# Changing a minibinder against a DUF2480 family protein

The binder covers a surface made mostly of two loops on a DUF2480 family protein from Cytophagales. One loop mixes hydrophobic side chains with a glutamine and an arginine, and the other carries an aspartate, two isoleucines and a proline. A few helical residues border them. The 77-residue minibinder meets this surface with its second and third helices and the loop between them.

Target sequence: MEEQIENRVKKSPLVSFDLEEIVDKTTQRKTIDLKENLFQGLVLREKDFRAFVKEHDWDQYNNCYVNLTCSTDAIIPNWAYMLLVSKLSPIAKLIVQGHNNDLEKEILRSKLNDIDYNQFRNAKIVIKGCSDLTHPEFAFTEITNKMMPYVSSIMYGEPCSTVPIYKAQKK

Starting binder: NQENREEVLNFVREQLEIIKQIPDVEEAEERYQETLDEARELLRKVDPNDHKFYQRTVDDVVDILEQIEEAIAAKKQ

Modelled complex:
Amino acid sequence: MEEQIENRVKKSPLVSFDLEEIVDKTTQRKTIDLKENLFQGLVLREKDFRAFVKEHDWDQYNNCYVNLTCSTDAIIPNWAYMLLVSKLSPIAKLIVQGHNNDLEKEILRSKLNDIDYNQFRNAKIVIKGCSDLTHPEFAFTEITNKMMPYVSSIMYGEPCSTVPIYKAQKK
Amino acid sequence: NQENREEVLNFVREQLEIIKQIPDVEEAEERYQETLDEARELLRKVDPNDHKFYQRTVDDVVDILEQIEEAIAAKKQ
């Protein structure tokens, strides 16, 4: 056991990492748009909003990715978002305040952060993507930055057709 | 901040009196929409971090806007 760990000049296998493996297509996405809680699209009244929060069906968000937003340019007090989070945090899979595709970007960030990069220590990595990425430039940027401290090299593409990106310095 | 509160309240009070005098329902509704748009811009000047002051201002503005809605509803009869 010790002889194979200490003294082996390890052939670094070529490891393909497919960003498709971290894409979550099945978890439901839900949006709470605070425009629905405004008086005439104008303002959020604390009394009305607290009543909404008290009576709202929060169980619909169980194990969902939830986006919190206001699609109008009305002023939303910070405490209103905090109230929504107080109900969602125990049950939602992820909560994001954002616009457009911010939710999808933060889902990707969460998945990329959850990878145990120690498994790739000293590996020669080939990173490939898929057509299902909502934010491919972000995903490739982030995975490359995360892998740099662990790997011996990084390439882009398929194992038989690669673009070299990074090679760790020797001792 | 008190000056900004007074500005929005005076504006919506003036709009209430104007709208009461508009006999045409469609014209009154158009004026109300313009009132909402301007009230929004005026409320941006009121500091929402002063929570009680801001919410009291909001409540007072909405009370007047509800009176405008009642005045318009009365024209539809």

All structures and binding effects here are computed, not measured. Every change is made in the binder, and each variant is compared with the baseline, the best design up to that point.

## 1. R56S

With R56S, the modelled complex seems about as tightly bound. Neither side chain at this helix 3 position keeps a contact with the target, and losing the packing of binder Q55 against target E46 has no evident cost. The baseline stays.

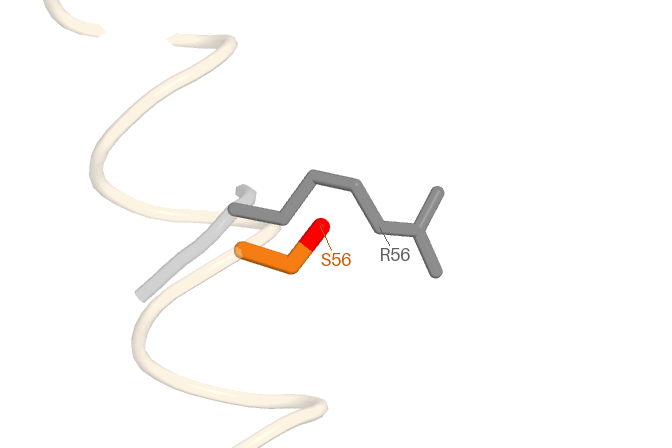
R56S, with no target residue near enough to draw; close-ups show old side chains in gray, new ones in orange and target residues in blue. The close-ups each come from a single predicted structure, whose polar contacts are dashed; some don't hold up in repeat predictions, and the text doesn't count them.

## 2. L36T/R40K

Introducing L36T/R40K decreases predicted affinity. In helix 2, L36 rests against target Q40, whereas threonine only grazes target L42. Lysine keeps R40's salt bridge to target D73 and its contact with L42, but loses the hydrogen bond to the target's G41 backbone. Binder A39 and L43 also lose L42. Poorer coverage of that leucine may explain the drop, and both changes are discarded.

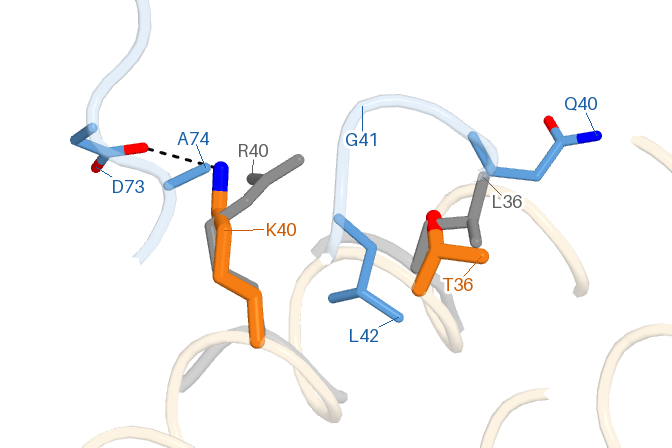
L36T/R40K beside target Q40, G41, L42 and D73.

## 3. E69Y

According to the prediction, E69Y binds worse than the baseline. E69, in helix 3, hydrogen-bonds to target Q40. The tyrosine cannot be placed reliably, so poor fit of its ring is only a guess. It is not kept.

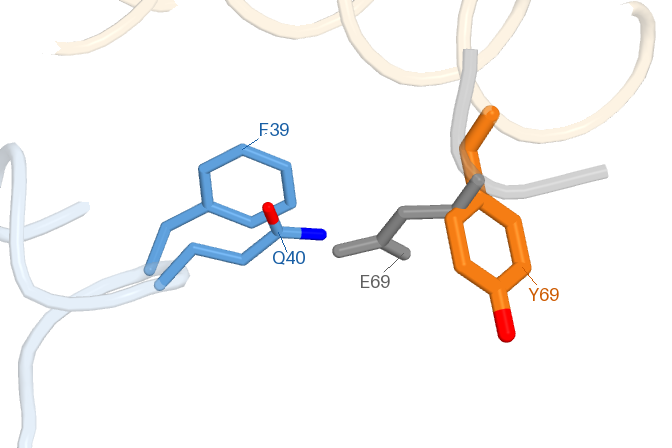
E69Y near target F39 and Q40.

## 4. R44K/V46F/Q67E/E69L

By the model's reckoning, R44K/V46F/Q67E/E69L is a stronger binder. In helix 2, K44 keeps the arginine's salt bridge to target D73 and its packing against D73 and I75, but gives up a hydrogen bond to the D73 backbone. L69 trades a hydrogen bond for packing against target Q40, which now also touches and hydrogen-bonds to binder Y32. Binder P48 gains target P77, while positions 46 and 67 stay off the interface. The added packing may help, though no single change can be credited. All four enter the baseline.

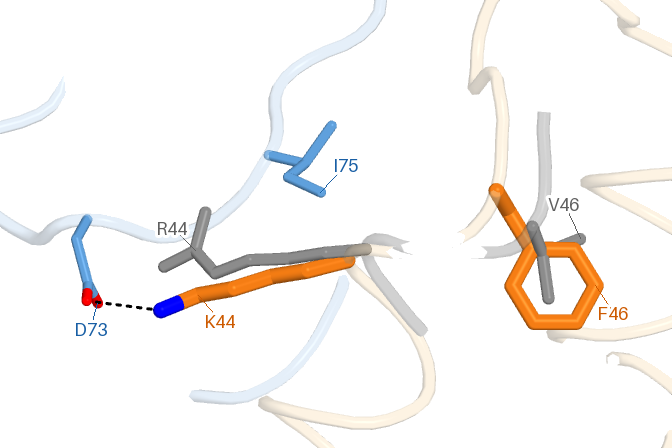
R44K and V46F, with target D73 and I75.

## 5. N49Y/H51W

Predicted affinity for N49Y/H51W falls sharply. Loop residue N49 lies against target N78 and hydrogen-bonds to its backbone. H51, early in helix 3, touches and hydrogen-bonds to both target E46 and W79. Neither replacement has a dependable modelled position. Larger rings may disrupt this polar network, and the pair is dropped.

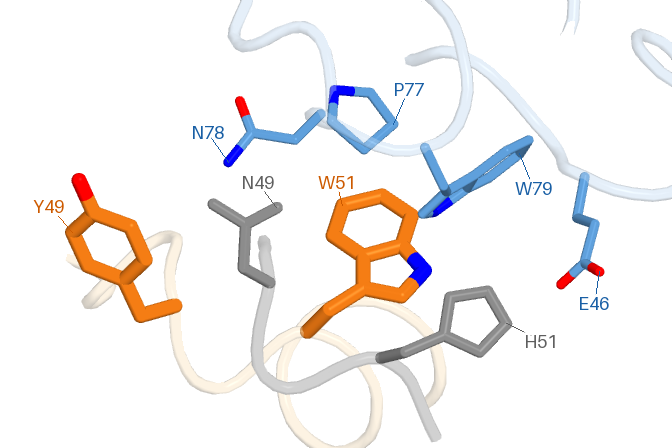
N49Y/H51W with target E46, P77, N78 and W79.

## 6. H51F/L69F

When H51F/L69F is introduced, the computed complex is much weaker. Phenylalanine lacks the ring nitrogens that let H51 hydrogen-bond to target E46 and W79, and it is bulkier than L69, which sits against target Q40. The placement of both new rings is uncertain. Each position has now seen aromatic replacements fare poorly twice, so either could be responsible. Neither change is kept.

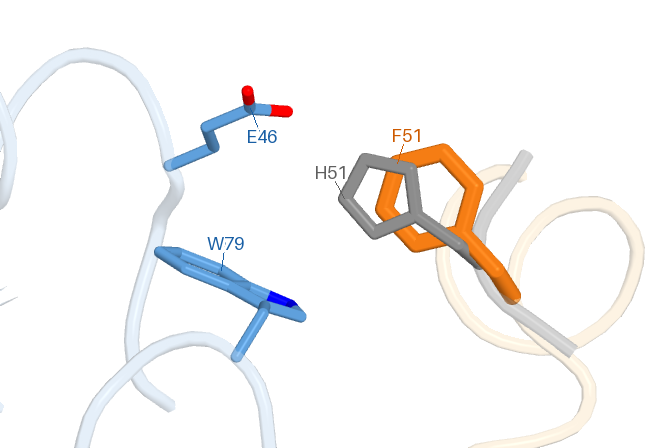
H51F beside target E46 and W79.

## 7. P23G

With P23G, the predicted complex seems about as tight as before. Glycine should make this loop more flexible, but neither residue engages the target. The baseline keeps proline.

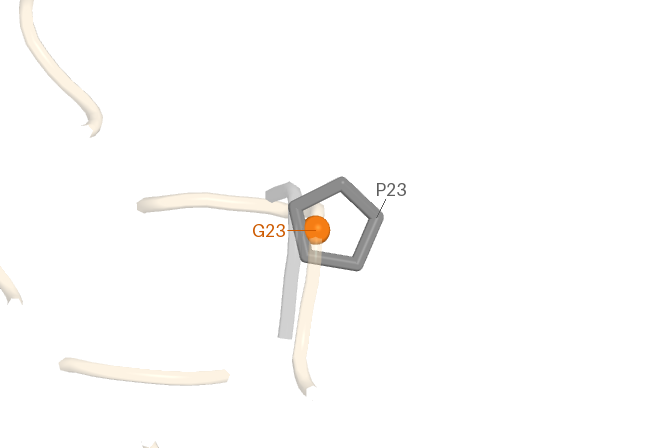
P23G, with no target residue close enough to show.

## 8. N1G/V61I

Introducing N1G/V61I increases predicted affinity. Position 1 makes no lasting target contact either way. In helix 3, the longer I61 just reaches target L42, which valine does not. Binder Q55 adds a hydrogen bond to the target's L44 backbone, and binder V58 gains packing against target R45, although binder E66 loses its salt bridge to R45. A closer fit of helix 3 is plausible, but the two changes are not tested separately. Both are carried forward.

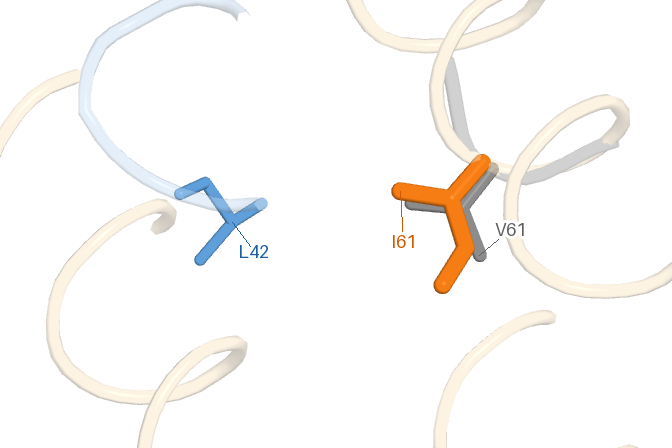
V61I next to target L42.

## 9. E30K

The prediction has E30K binding much like the baseline. This helix 2 position has no stable target contact with either charge, which probably explains the indifference. E30 stays.

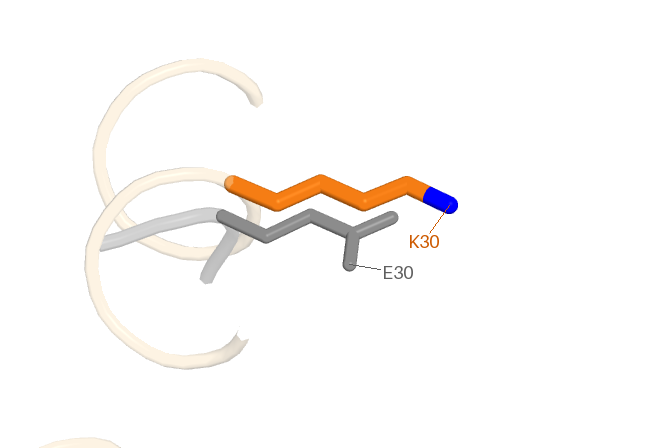
E30K, with no target residue within drawing range.

## 10. L36A

By the model's reckoning, L36A is a far weaker binder. In this baseline, L36 touches target Q40 and L42, and alanine retains only L42. Binder Y32 also loses both its hydrogen bond and its packing with Q40, and binder A39 loses L42. Leucine's bulk seems to help seat this stretch of helix 2, consistent with the drop in the threonine-containing variant. L36 is retained.

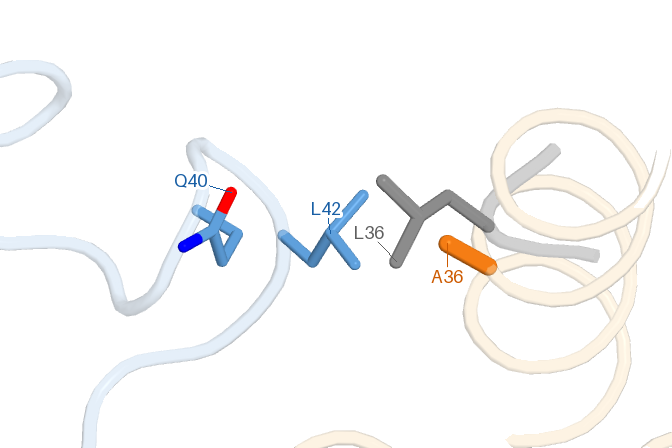
L36A with target Q40 and L42.

## 11. D24E

Predicted affinity for D24E stays about the same. The change lengthens an acidic loop side chain that has no persistent target contact in either form. It is not adopted.

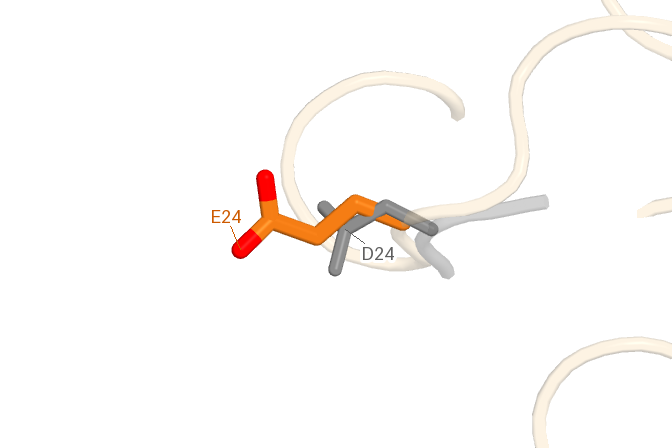
D24E, with no target residue near enough to appear.

## 12. V8L

When V8L is introduced, the modelled complex is essentially no different in strength. Position 8, in helix 1, stays off the interface. Binder L43 picks up a contact with target V43 to no clear benefit, and the baseline stands.

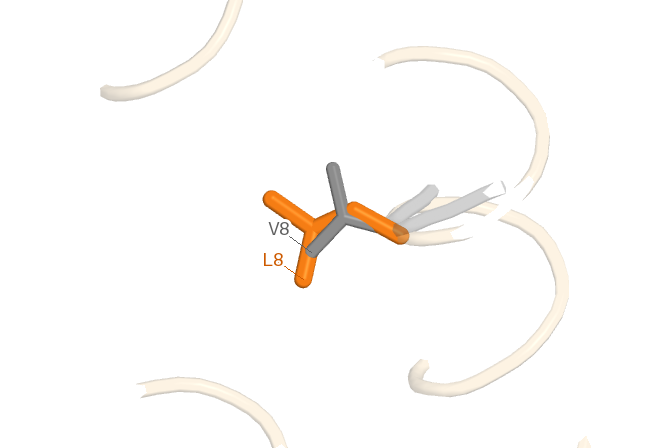
V8L, with no target residue close enough to draw.

## 13. K44Y

With K44Y, the computed complex seems about as tightly bound. Tyrosine replaces the salt bridge to target D73 with hydrogen bonds to its side chain and backbone, and still leans on target I75. Binder E41 also no longer sits near the like-charged D73. A positive charge thus appears optional here when other polar contacts replace it. The baseline keeps K44.

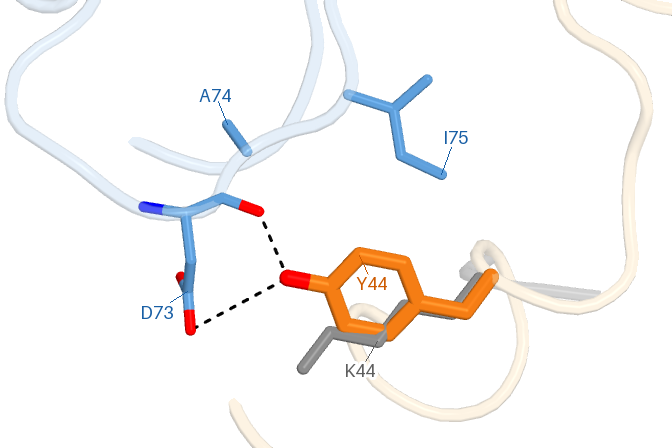
K44Y beside target D73, A74 and I75.

## 14. N49E/Q55E/I61V/E67Q

Introducing N49E/Q55E/I61V/E67Q lowers predicted affinity. E49 keeps the asparagine's contacts with target N78 and adds a side-chain hydrogen bond. E55 still bonds to the target's E46 backbone, but loses the L44 bond and the E46 packing, and brings a negative charge close to that glutamate. V61 no longer reaches target L42, and position 67 stays clear of the target.

Elsewhere, binder H51 loses its packing against E46 and its bond to target W79. Binder V58 loses target R45, while binder E66 regains its salt bridge there. Repulsion at E46 is a plausible cause, though not an isolated one. None of the four is kept.

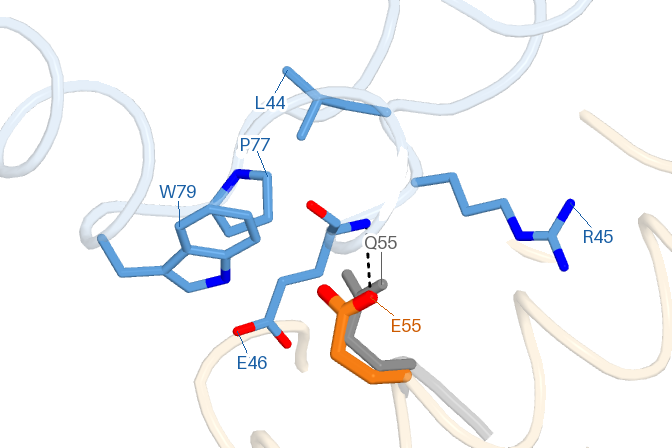
Q55E with target L44, R45, E46, P77 and W79.

## 15. V12L

According to the prediction, V12L binds better than the baseline. Neither residue at this helix 1 position contacts the target, so the effect is presumably indirect, perhaps through packing between the binder's helices. Binder P48 gains target I76 and binder Y54 gains target I75, while binder L36 loses target Q40. That particular L36 contact therefore seems dispensable. V12L joins the baseline.

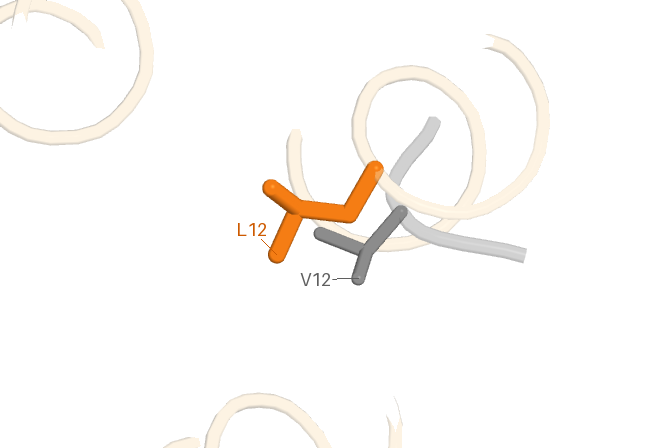
V12L, with no target residue near enough to show.

## 16. L43V/P48I

The model rates L43V/P48I a weaker binder. In helix 2, L43 sits against target L42, whereas the shorter valine only brushes target L42 and V43. I48 keeps target I75 and P77 but loses I76. Binder K44 gains I75, yet binder N49 loses target N78 entirely and binder H51 loses its packing against target E46. Proline may hold the loop in a shape that positions these neighbours, although the valine could also contribute. Both changes are dropped.

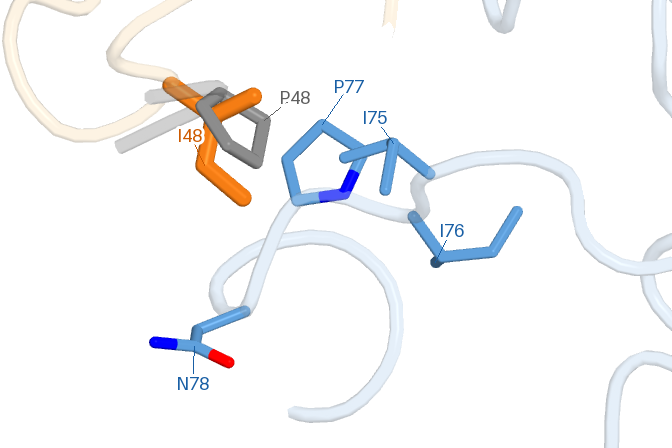
P48I with target I75, I76, P77 and N78.

## 17. V58T

Predicted affinity for V58T goes down. In helix 3, V58 nestles against target V43 and R45, and threonine keeps only V43. Binder H51 and Q55 also lose their packing against target E46. Since threonine is similar in shape, swapping a methyl for a hydroxyl in a nonpolar contact is the likely cost. Valine stays.

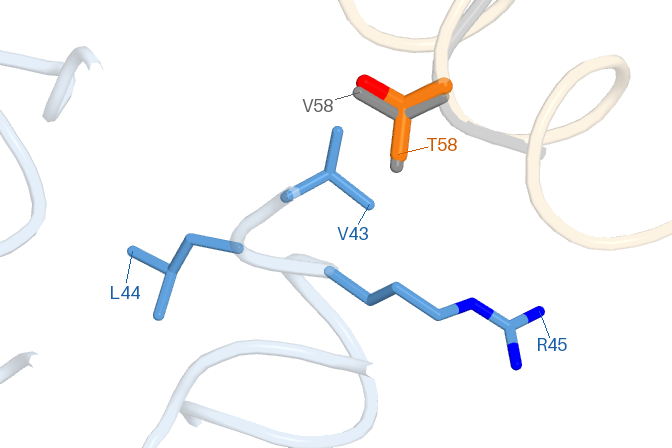
V58T beside target V43, L44 and R45.

## 18. R40W/D59Y

When R40W/D59Y is introduced, the predicted complex is weaker. W40 spreads across target L42, T72, D73 and A74 but loses the hydrogen bond to the G41 backbone. In helix 3, Y59 exchanges the salt bridge with target R45 for packing against target R45 and K47 and a bond to the K47 backbone. Binder K44 loses its salt bridge to D73, while binder E41 no longer lies near that aspartate. The broader contact apparently fails to repay the lost polar pairings, and neither change is kept.

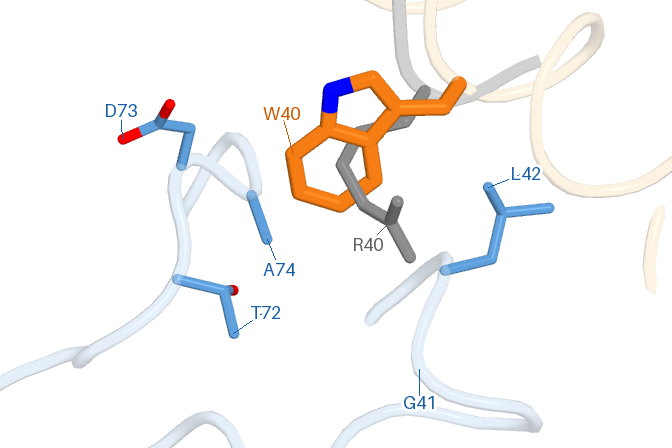
R40W with target G41, L42, T72, D73 and A74.

## The final design

The best design is the baseline from variant 15, carrying N1G/V12L/R44K/V46F/V61I/Q67E/E69L. It is predicted to bind far better than the start, and its interface is modelled with confidence.

Final binder: GQENREEVLNFLREQLEIIKQIPDVEEAEERYQETLDEARELLKKFDPNDHKFYQRTVDDIVDILEEILEAIAAKKQ

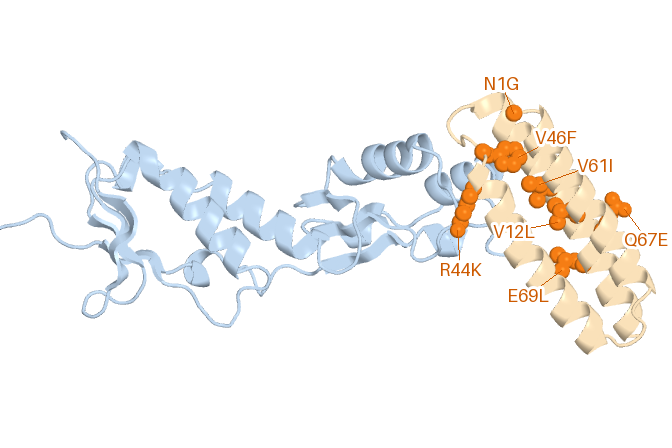
The final complex, with the target in pale blue, the binder in pale orange and side chains that differ from the start as orange spheres.

## What this target wants

The predictions favor nonpolar cover for the target's hydrophobic loop residues. Binder A39 and L43 meet target L42, V58 meets V43 and R45, V62 and L65 meet F39, and P48 and Y54 meet the stretch from I75 to P77. Binder V58 fares better than its polar lookalike. Leucine is favored at binder position 36, although it has no steady target contact in the final model, and at position 12, away from the interface.

Around this packing, the favored design pairs binder Y32 with target Q40, R40 with the G41 backbone, N49 with N78, H51 with E46 and W79, neutral Q55 with the L44 and E46 backbone, and D59 with R45. Binder position 44 accepts lysine or tyrosine, both polar partners for target D73.

The predictions argue against shrinking binder L36, making position 58 polar or placing tyrosine at 69. With less certainty, because these changes come in combinations, they also disfavor larger aromatics at 49 and 51, an acid at 55, and replacing R40, L43, P48 or D59.